Student: The target is a bacterial DUF4160 domain-containing protein: MRIINIHSPDIKQYQEFYTMPIIARFYGIIIKMFFIQSEHQPPHFHAIYGEYNAIFAIESLEMIEGDLPKRAYAFIAEWAQEHQQELLDMWNTQEFKQLPGLE

The starting nanobody, numbered sequentially along its chain, is: EVQLVESGGGLVQPGGSLRLSCTASGMIDDYNIMGWYRQAPGNQRELAATISSRGRTVYADSVKGRFTISRDKNTVYLQMNSLKPEDTAVYYCHLFLVPSSSSSANYWGQGTQVTVSS

A model of the two together, with the target as the first chain:
């Protein structure tokens, strides 16, 4: 058994993703935001539902990567529309703030 | 295909009222969001009011207490009271759907002019 060339940007990004603070939880969905600006992307957040993982643009509320069961997707969109300005503010200030979940 | 049929709008004096309605036709998922966005000349389109199929409402701060959104299945109503000149805009009915696991769909009406002027 051999691990070859284990130093990789993918491994570092993996660890940072798993340690990102949780912004909200609802209906089995976990919302996280990546606070490190080492990657030059539009404002976005991550949504995790079981084994599903997706990335959403905050300004358009479109899924830019991944997939989710349609019901979870719809719940995330409803939640994100309600909190869109707070998400943008949090992204721009890079200051963590926990938000209420979807009722 | 999904179609949005809007009605309402017009010219009113400040302090007046108008009621907008919009009906979505076609196949619509159980989880959707309907409402109105508005756009005044030279401005970006902004949320005025939305209501989800679960009954949750969102209002822009500028209309809270004056506008009331409601729905009956696929028809959504916007009661606009105490209208001000700054409410002058084209109001677009909007429907948000999730047709697949990786995409959303946004449908827009043709827009209805609301003009508040003395």
């Amino acid at each position: 058994m051999r691990i070859i060339n284990i130093h990789s940007p993918d491994i570092k990004q993996y660890q940072e993703f798993y340690t990102m603070p949780i912004i909200a939880r609802f209906y089995g969905i976990i919302i996280k935001m990546f606070f490190i600006q080492s990657e030059h992307q539009p404002p976005h957040f991550h949504a995790i539902y079981g084994e599903y993982n997706a990335i959403f643009a905050i300004e358009s509320l479109e899924m830019i990567e991944g997939d989710l069961p349609k019901r979870a997707y719809a719940f995330i969109a409803e939640w994100a529309q309600e909190h869109q300005q707070e998400l943008l503010d949090m992204w721009n200030t890079q200051e963590f703030k926990q938000l209420p979940g979807l009722e | 295909e999904v179609q949005l049929v809007e009605s309402g709008g017009g010219l009113v004096q400040p302090g007046g009222s108008l009621r907008l309605s919009c009906t979505a036709s076609g196949m619509i998922d159980d989880y959707n969001i309907m409402g109105w966005y508005r756009q005044a000349p030279g401005n970006q389109r902004e949320l005025a009011a939305t209501i989800s199929s679960r009954g949750r409402t969102v209002y822009a701060d500028s209309v809270k207490g004056r506008f009331t959104i409601s729905r009956d299945k696929n028809t959504v109503y916007l009661q606009m009271n105490s209208l001000k000149p700054e409410d002058t805009a084209v109001y677009y009915c909007h429907l948000f759907l999730v047709p697949s696991s990786s995409s959303s769909a946004n449908y827009w009406g043709q827009g209805t002019q609301v003009t508040v002027s003395s």

Tutor: Every structure and binding outcome here comes from computation rather than measurement.

Student: The first step mutates the nanobody's Y to V at position 31, in CDR1, where tyrosine rests against target R71 and A74. Is it worth synthesizing for tighter binding?

Tutor: Likely yes: predicted binding improves, making this the baseline. Valine only grazes A74, but binder F96 gains target L61 and Y73, and binder P99 also reaches Y73. The smaller residue may let CDR3 settle differently, though a backbone hydrogen bond to target L68 disappears.

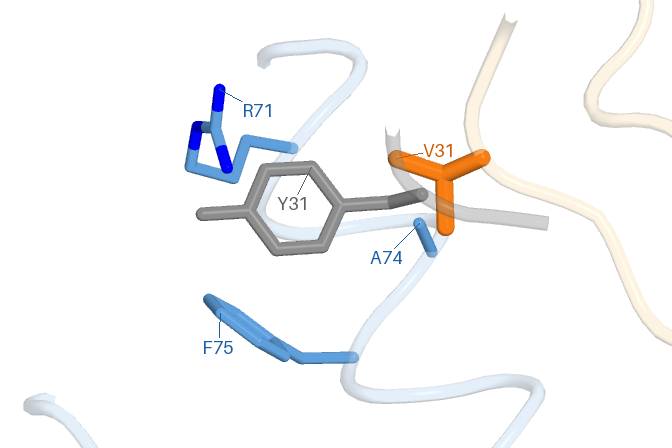
Y to V at position 31 near target R71, A74 and F75, with the old side chain gray, the new orange and target residues blue. The close-ups each come from a single predicted structure, whose polar contacts are dashed; the discussion ignores those that don't recur across predictions.

Student: Next is D to I at position 30, a CDR1 residue without lasting target contact. How does it stack up?

Tutor: Far behind the baseline in predicted binding. Isoleucine makes no lasting contact either, so the contacts don't explain the drop.

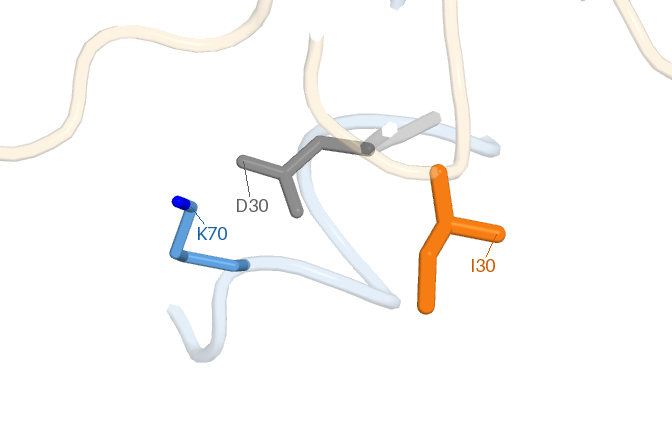
D to I at position 30, with target K70.

Student: Consider V to L at position 58 in CDR2 and N to H at position 106 in CDR3. Valine touches target E82; asparagine hydrogen-bonds to target E62 and the S60 backbone. Is this variant preferred?

Tutor: No, the baseline is predicted to bind better. Leucine adds target Q81, while histidine keeps the S60 bond but merely touches E62. Losing that hydrogen bond may matter, though neither mutation is isolated.

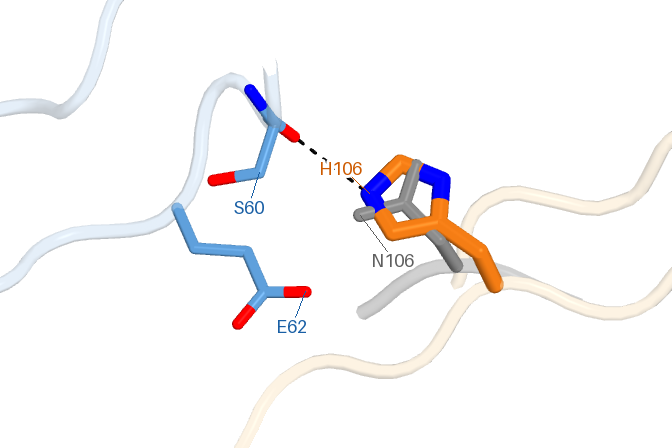
N to H at position 106, with target S60 and E62.

Student: How does binding shift with V to I at position 98, where CDR3 meets target K70, Y73 and A74?

Tutor: It stays about level in the prediction, so the baseline stands. Isoleucine touches the same residues, suggesting room for an extra methyl group. Binder N106 loses its E62 bond here too, so that loss alone needn't be costly.

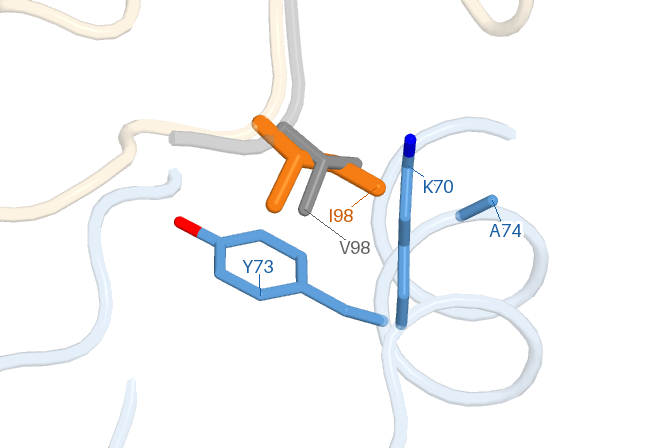
V to I at position 98, with target K70, Y73 and A74.

Student: Take R to Y at position 56, F to Q at position 96 and A to S at position 105. In CDR2, R56 touches target E78 and L102 and forms salt bridges with E82 and E103. In CDR3, F96 touches target L61, Y73 and A77, and A105's backbone bonds to E62. Would this outcompete the baseline?

Tutor: No, it is predicted to lose badly, with no reliable binding arrangement. Removing a charge that suits the glutamates and a ring that suits the nonpolar patch could both hurt.

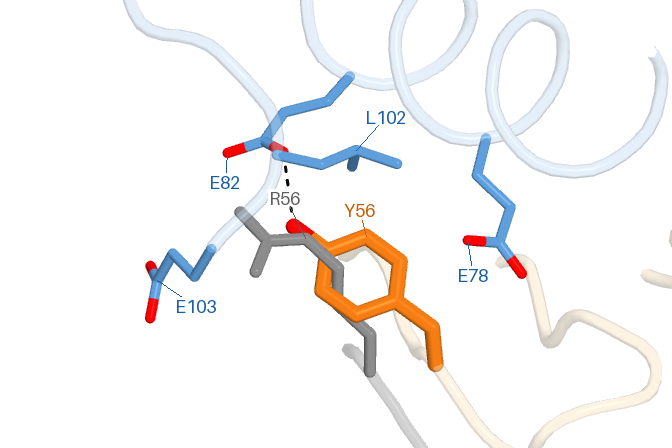
R to Y at position 56, with target E78, E82, L102 and E103.

Student: Is V to K at position 58 with H to A at position 94 worth making? Valine contacts target E82, and the CDR3 histidine just brushes target Q81.

Tutor: No, predicted binding is much worse, and the placement is uncertain. Lysine near glutamate sounds attractive, but it cannot be judged apart from the histidine's removal.

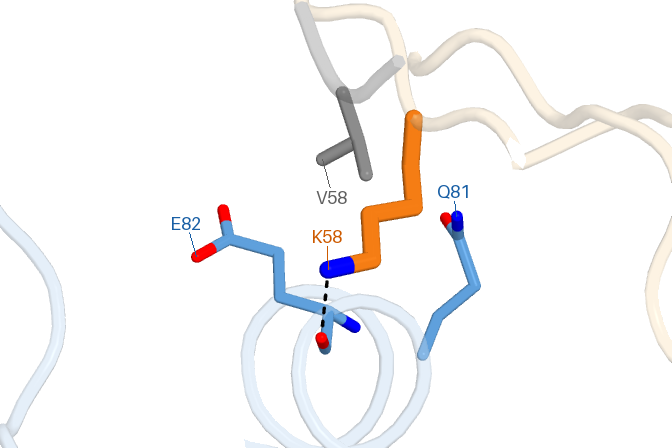
V to K at position 58, with target Q81 and E82.

Student: How does S to E at position 52 with R to F at position 56 compare? In CDR2, serine hydrogen-bonds to target E78, and arginine pairs with target E82 and E103.

Tutor: It falls far behind in the prediction, without a dependable pose. Adding negative charge while removing positive charge probably suits this acidic surface poorly.

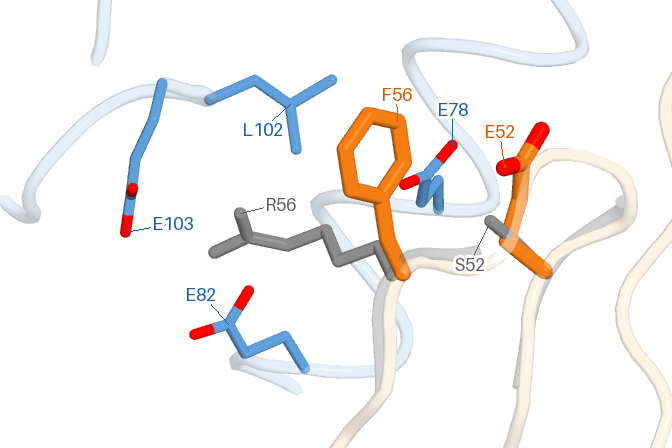
S to E at position 52 and R to F at position 56, overlaid on the earlier pose, with target E78, E82, L102 and E103.

Student: Would V to Y at position 58, beside target E82, be preferred?

Tutor: Yes, it is predicted to bind better and becomes the baseline. Tyrosine still lies against E82, perhaps offering its carbon chain a broader surface. Binder R56 gains a salt bridge to target E78, although binder T50 and S52 lose their hydrogen bonds to the target.

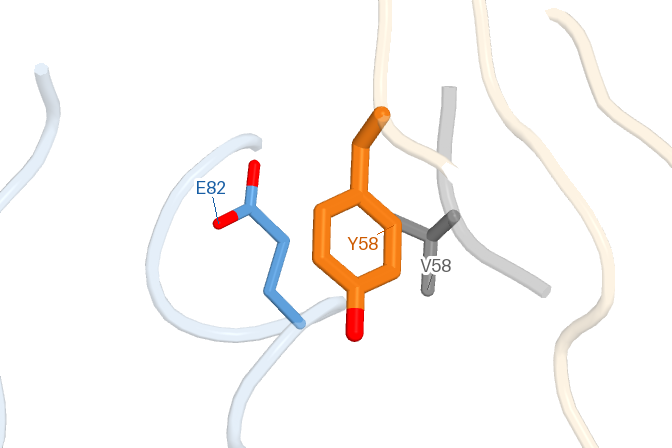
V to Y at position 58, with target E82.

Student: Does binding shift with I to W at position 33, where CDR1 touches target A77, E78 and Q81?

Tutor: Predicted binding shifts downward. Tryptophan hydrogen-bonds to A77's backbone and still touches E78 and Q81, but binder D29 loses its salt bridge to target K70, and binder R54 leaves target F75. The bulk may displace its neighbors.

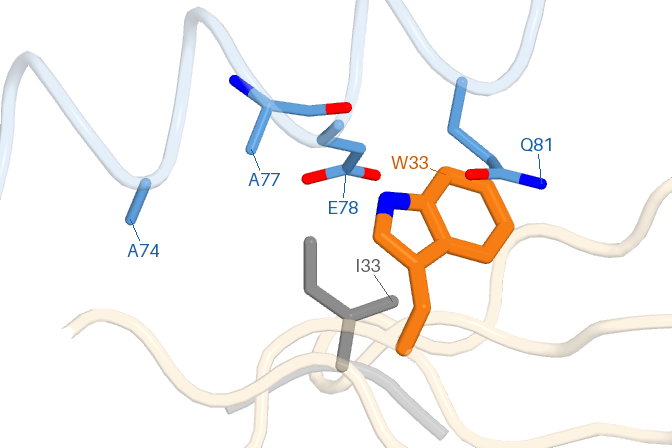
I to W at position 33, with target A74, A77, E78 and Q81.

Student: Would I to H at position 33, at those same contacts, outcompete the baseline?

Tutor: No, it is expected to lose heavily, and no convincing complex emerges. With both rings faring worse, this site seems to favor a compact aliphatic side chain.

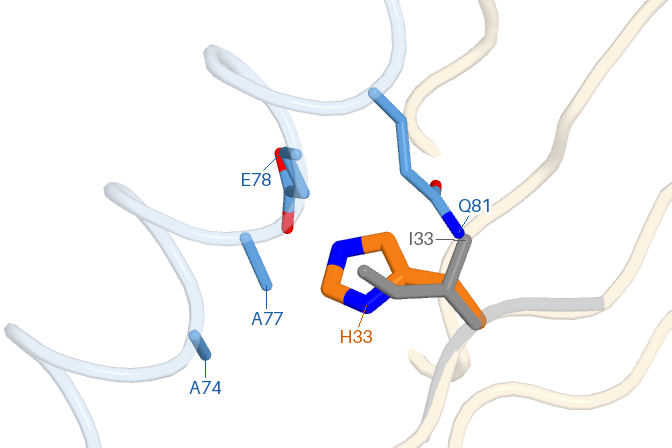
I to H at position 33, overlaid on the earlier pose, with target A74, A77, E78 and Q81.

Student: In CDR2, R54 touches target F75 and forms a salt bridge with E78. Is R to K at position 54 worth synthesizing?

Tutor: No, it is predicted to bind far worse, with no trustworthy pose. Keeping the positive charge is apparently insufficient, but the contacts don't reveal why.

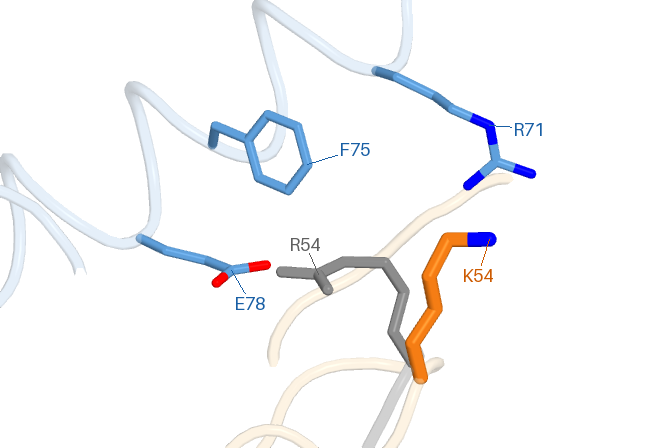
R to K at position 54, overlaid on the earlier pose, with target R71, F75 and E78.

Student: Now V to Y at position 31, V to I at position 98 and A to E at position 105. These currently touch target K70, the Y73 and A74 pair, and E62, respectively. Where does this stand?

Tutor: Far behind the baseline, by prediction. Tyrosine touches A74 and isoleucine adds K70, but position 105 loses its contact and backbone bond with E62. Repulsion between the glutamates is a plausible cause.

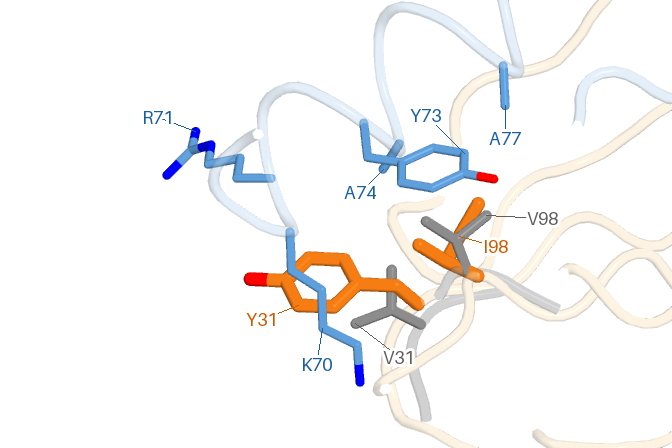
V to Y at position 31 and V to I at position 98, with target K70, R71, Y73, A74 and A77.

Student: What about D to R at position 29, R to K at position 54 and Y to N at position 58? D29 in CDR1 pairs with target K70, R54 pairs with target E78, and Y58 touches target E82. Is that preferred?

Tutor: No, the baseline is predicted to bind far better, and the variant has no settled pose. The lysine is already unfavorable alone, so the other mutations' effects remain unclear.

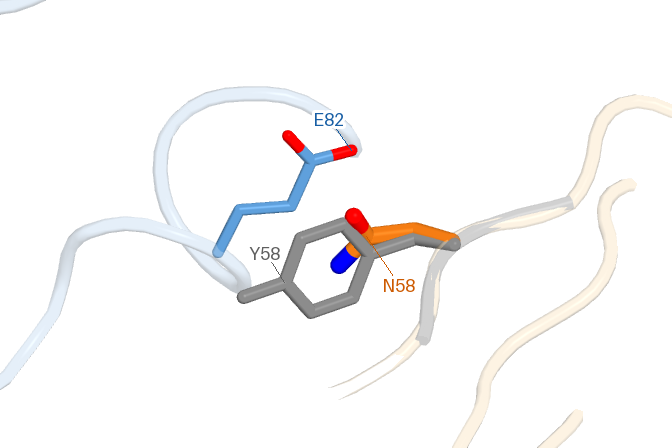
Y to N at position 58, overlaid on the earlier pose, with target E82.

Student: How does binding move with D to I at position 29, V to F at position 31 and A to T at position 105? The first two contact target K70, and the alanine's backbone bonds to target E62.

Tutor: Sharply downward in the prediction. Isoleucine loses the salt bridge, phenylalanine meets target A74 and E78, and threonine touches E62 without the backbone bond. The lost polar contacts may contribute.

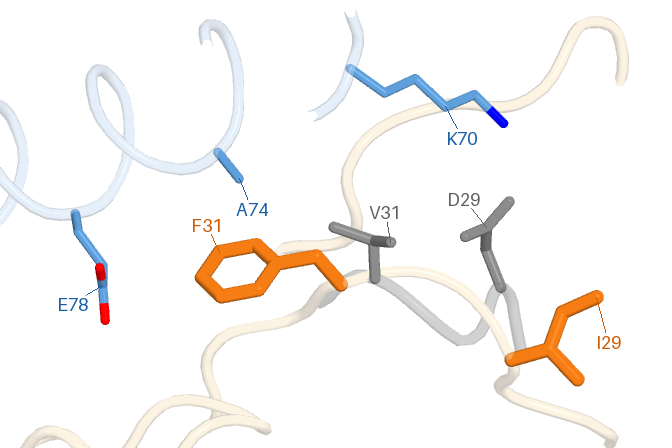
D to I at position 29 and V to F at position 31, with target K70, A74 and E78.

Student: Would T to L at position 57 with P to I at position 99 outcompete the baseline? The CDR2 threonine has no consistent target contact, and the CDR3 proline touches target Y73.

Tutor: Plausibly yes: predicted binding improves, and both mutations join the baseline. Leucine makes no consistent contact either, while isoleucine's backbone hydrogen-bonds to target K70. Binder Y37 bonds to target Q81, and binder D30 touches K70 as D29's salt bridge goes. Replacing proline may relax the loop, but neither mutation can take sole credit.

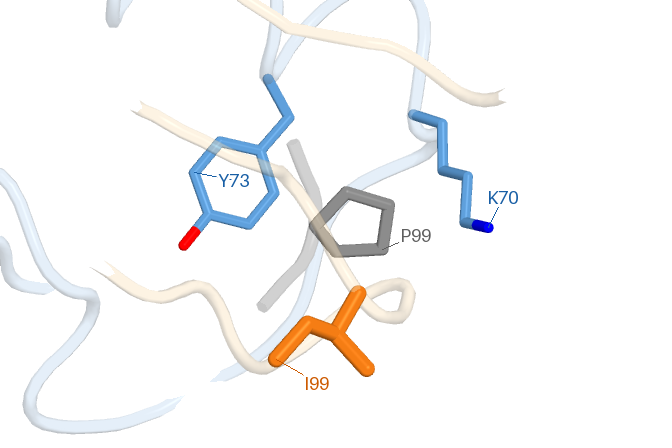
P to I at position 99, with target K70 and Y73.

Student: Is R to S at position 54 worth making, given arginine's contact with target F75 and salt bridge to E78?

Tutor: Probably not; predicted binding is about unchanged, so arginine stays. Serine makes no lasting contact, but binder R56 takes over both interactions. That may compensate, although lysine's poor result on the earlier baseline remains unexplained.

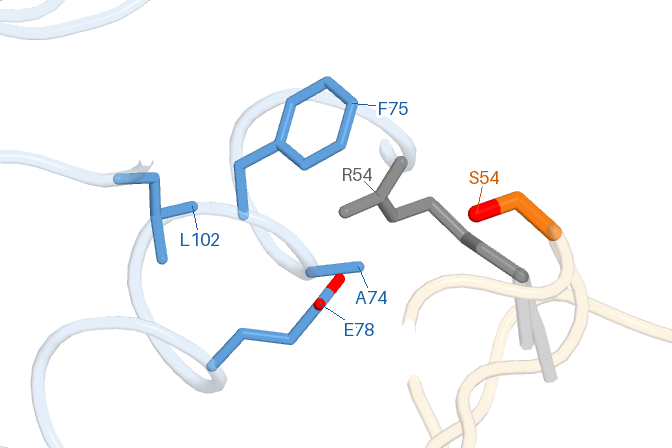
R to S at position 54, with target A74, F75, E78 and L102.

Student: R56 touches target E78 and L102 and pairs with E82. How does R to Q at position 56 stack up?

Tutor: Behind the baseline in predicted binding. Glutamine keeps only the E78 contact. This single mutation suggests that arginine's charge and reach matter here.

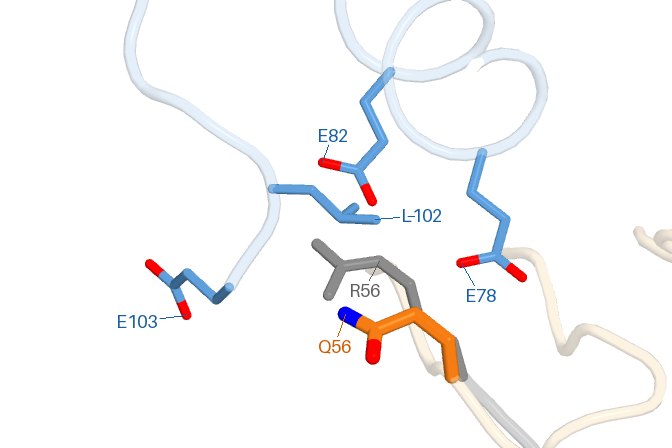
R to Q at position 56, with target E78, E82, L102 and E103.

Student: Consider V to Y at position 31, Y to F at position 58 and V to I at position 98. These touch target A74, E82, and the K70 and Y73 pair, respectively. Is this preferred?

Tutor: Yes, it is predicted to bind better, and all three carry forward. Tyrosine spans target K70, R71 and A74, isoleucine adds A74, and phenylalanine keeps E82. Fuller packing against the helix may help. The same tyrosine and isoleucine fare badly alongside E105, which casts suspicion on that glutamate, though the backgrounds differ.

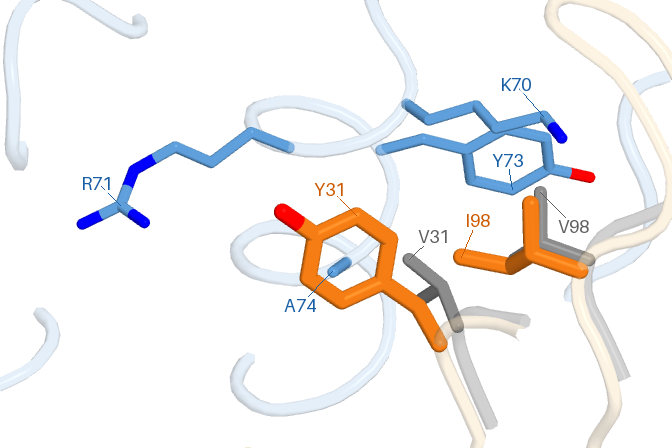
V to Y at position 31 and V to I at position 98, with target K70, R71, Y73 and A74.

Student: How does binding shift with Y to I at position 31, F to L at position 96 and N to H at position 106? Tyrosine covers target K70, R71 and A74, phenylalanine covers L61, Y73 and A77, and asparagine bonds to S60 and E62.

Tutor: Downward, in the prediction. Isoleucine keeps only K70, leucine trades L61 and Y73 for Q81, and histidine merely skims its target loop. Thinner packing and lost hydrogen bonds may share the blame.

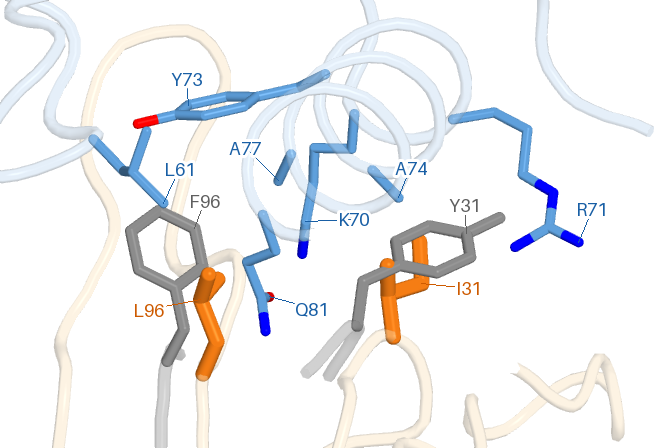
Y to I at position 31 and F to L at position 96, with target L61, K70, R71, Y73, A74, A77 and Q81.

Student: Which design comes out best?

Tutor: The one with L57, F58, I98 and I99, and Y31 restored. It has a confident modelled interface and is predicted to bind far better than the start: EVQLVESGGGLVQPGGSLRLSCTASGMIDDYNIMGWYRQAPGNQRELAATISSRGRLFYADSVKGRFTISRDKNTVYLQMNSLKPEDTAVYYCHLFLIISSSSSANYWGQGTQVTVSS

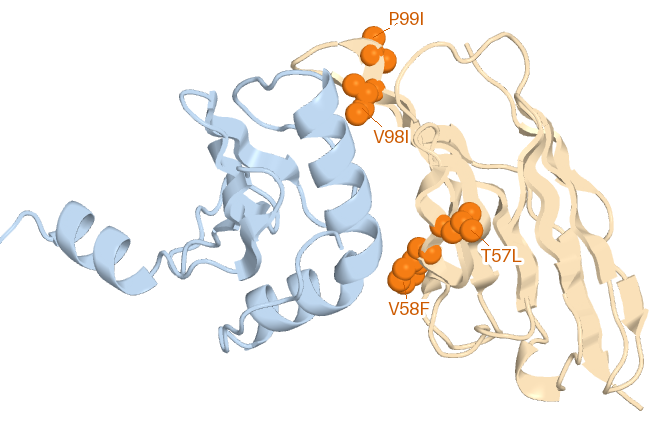
The final complex, with target pale blue, binder pale orange and side chains differing from the start as orange spheres.

Student: So what does this target want from a binder?

Tutor: The predictions favor nonpolar coverage of its helical face around K70, Y73, A74 and A77, supplied by binder I33, F96 and I98, with Y31 suiting the final surroundings. At target E78 and E82, they favor arginine at binder position 56 and an aromatic ring at 58. Binder R54 also pairs with E78, though serine is tolerated there.

Polar contacts complete the modelled interface: binder D30 and the I99 backbone meet target K70, S52 meets E78, framework Y37 meets Q81, and N106 meets S60 and E62.

The predictions disfavor tryptophan or histidine at binder position 33, lysine at 54, isoleucine at 30 and losing arginine at 56. Less certainly, since they appear only in combinations, avoid acidic residues at 52 or 105, histidine at 106, and replacing D29 or F96.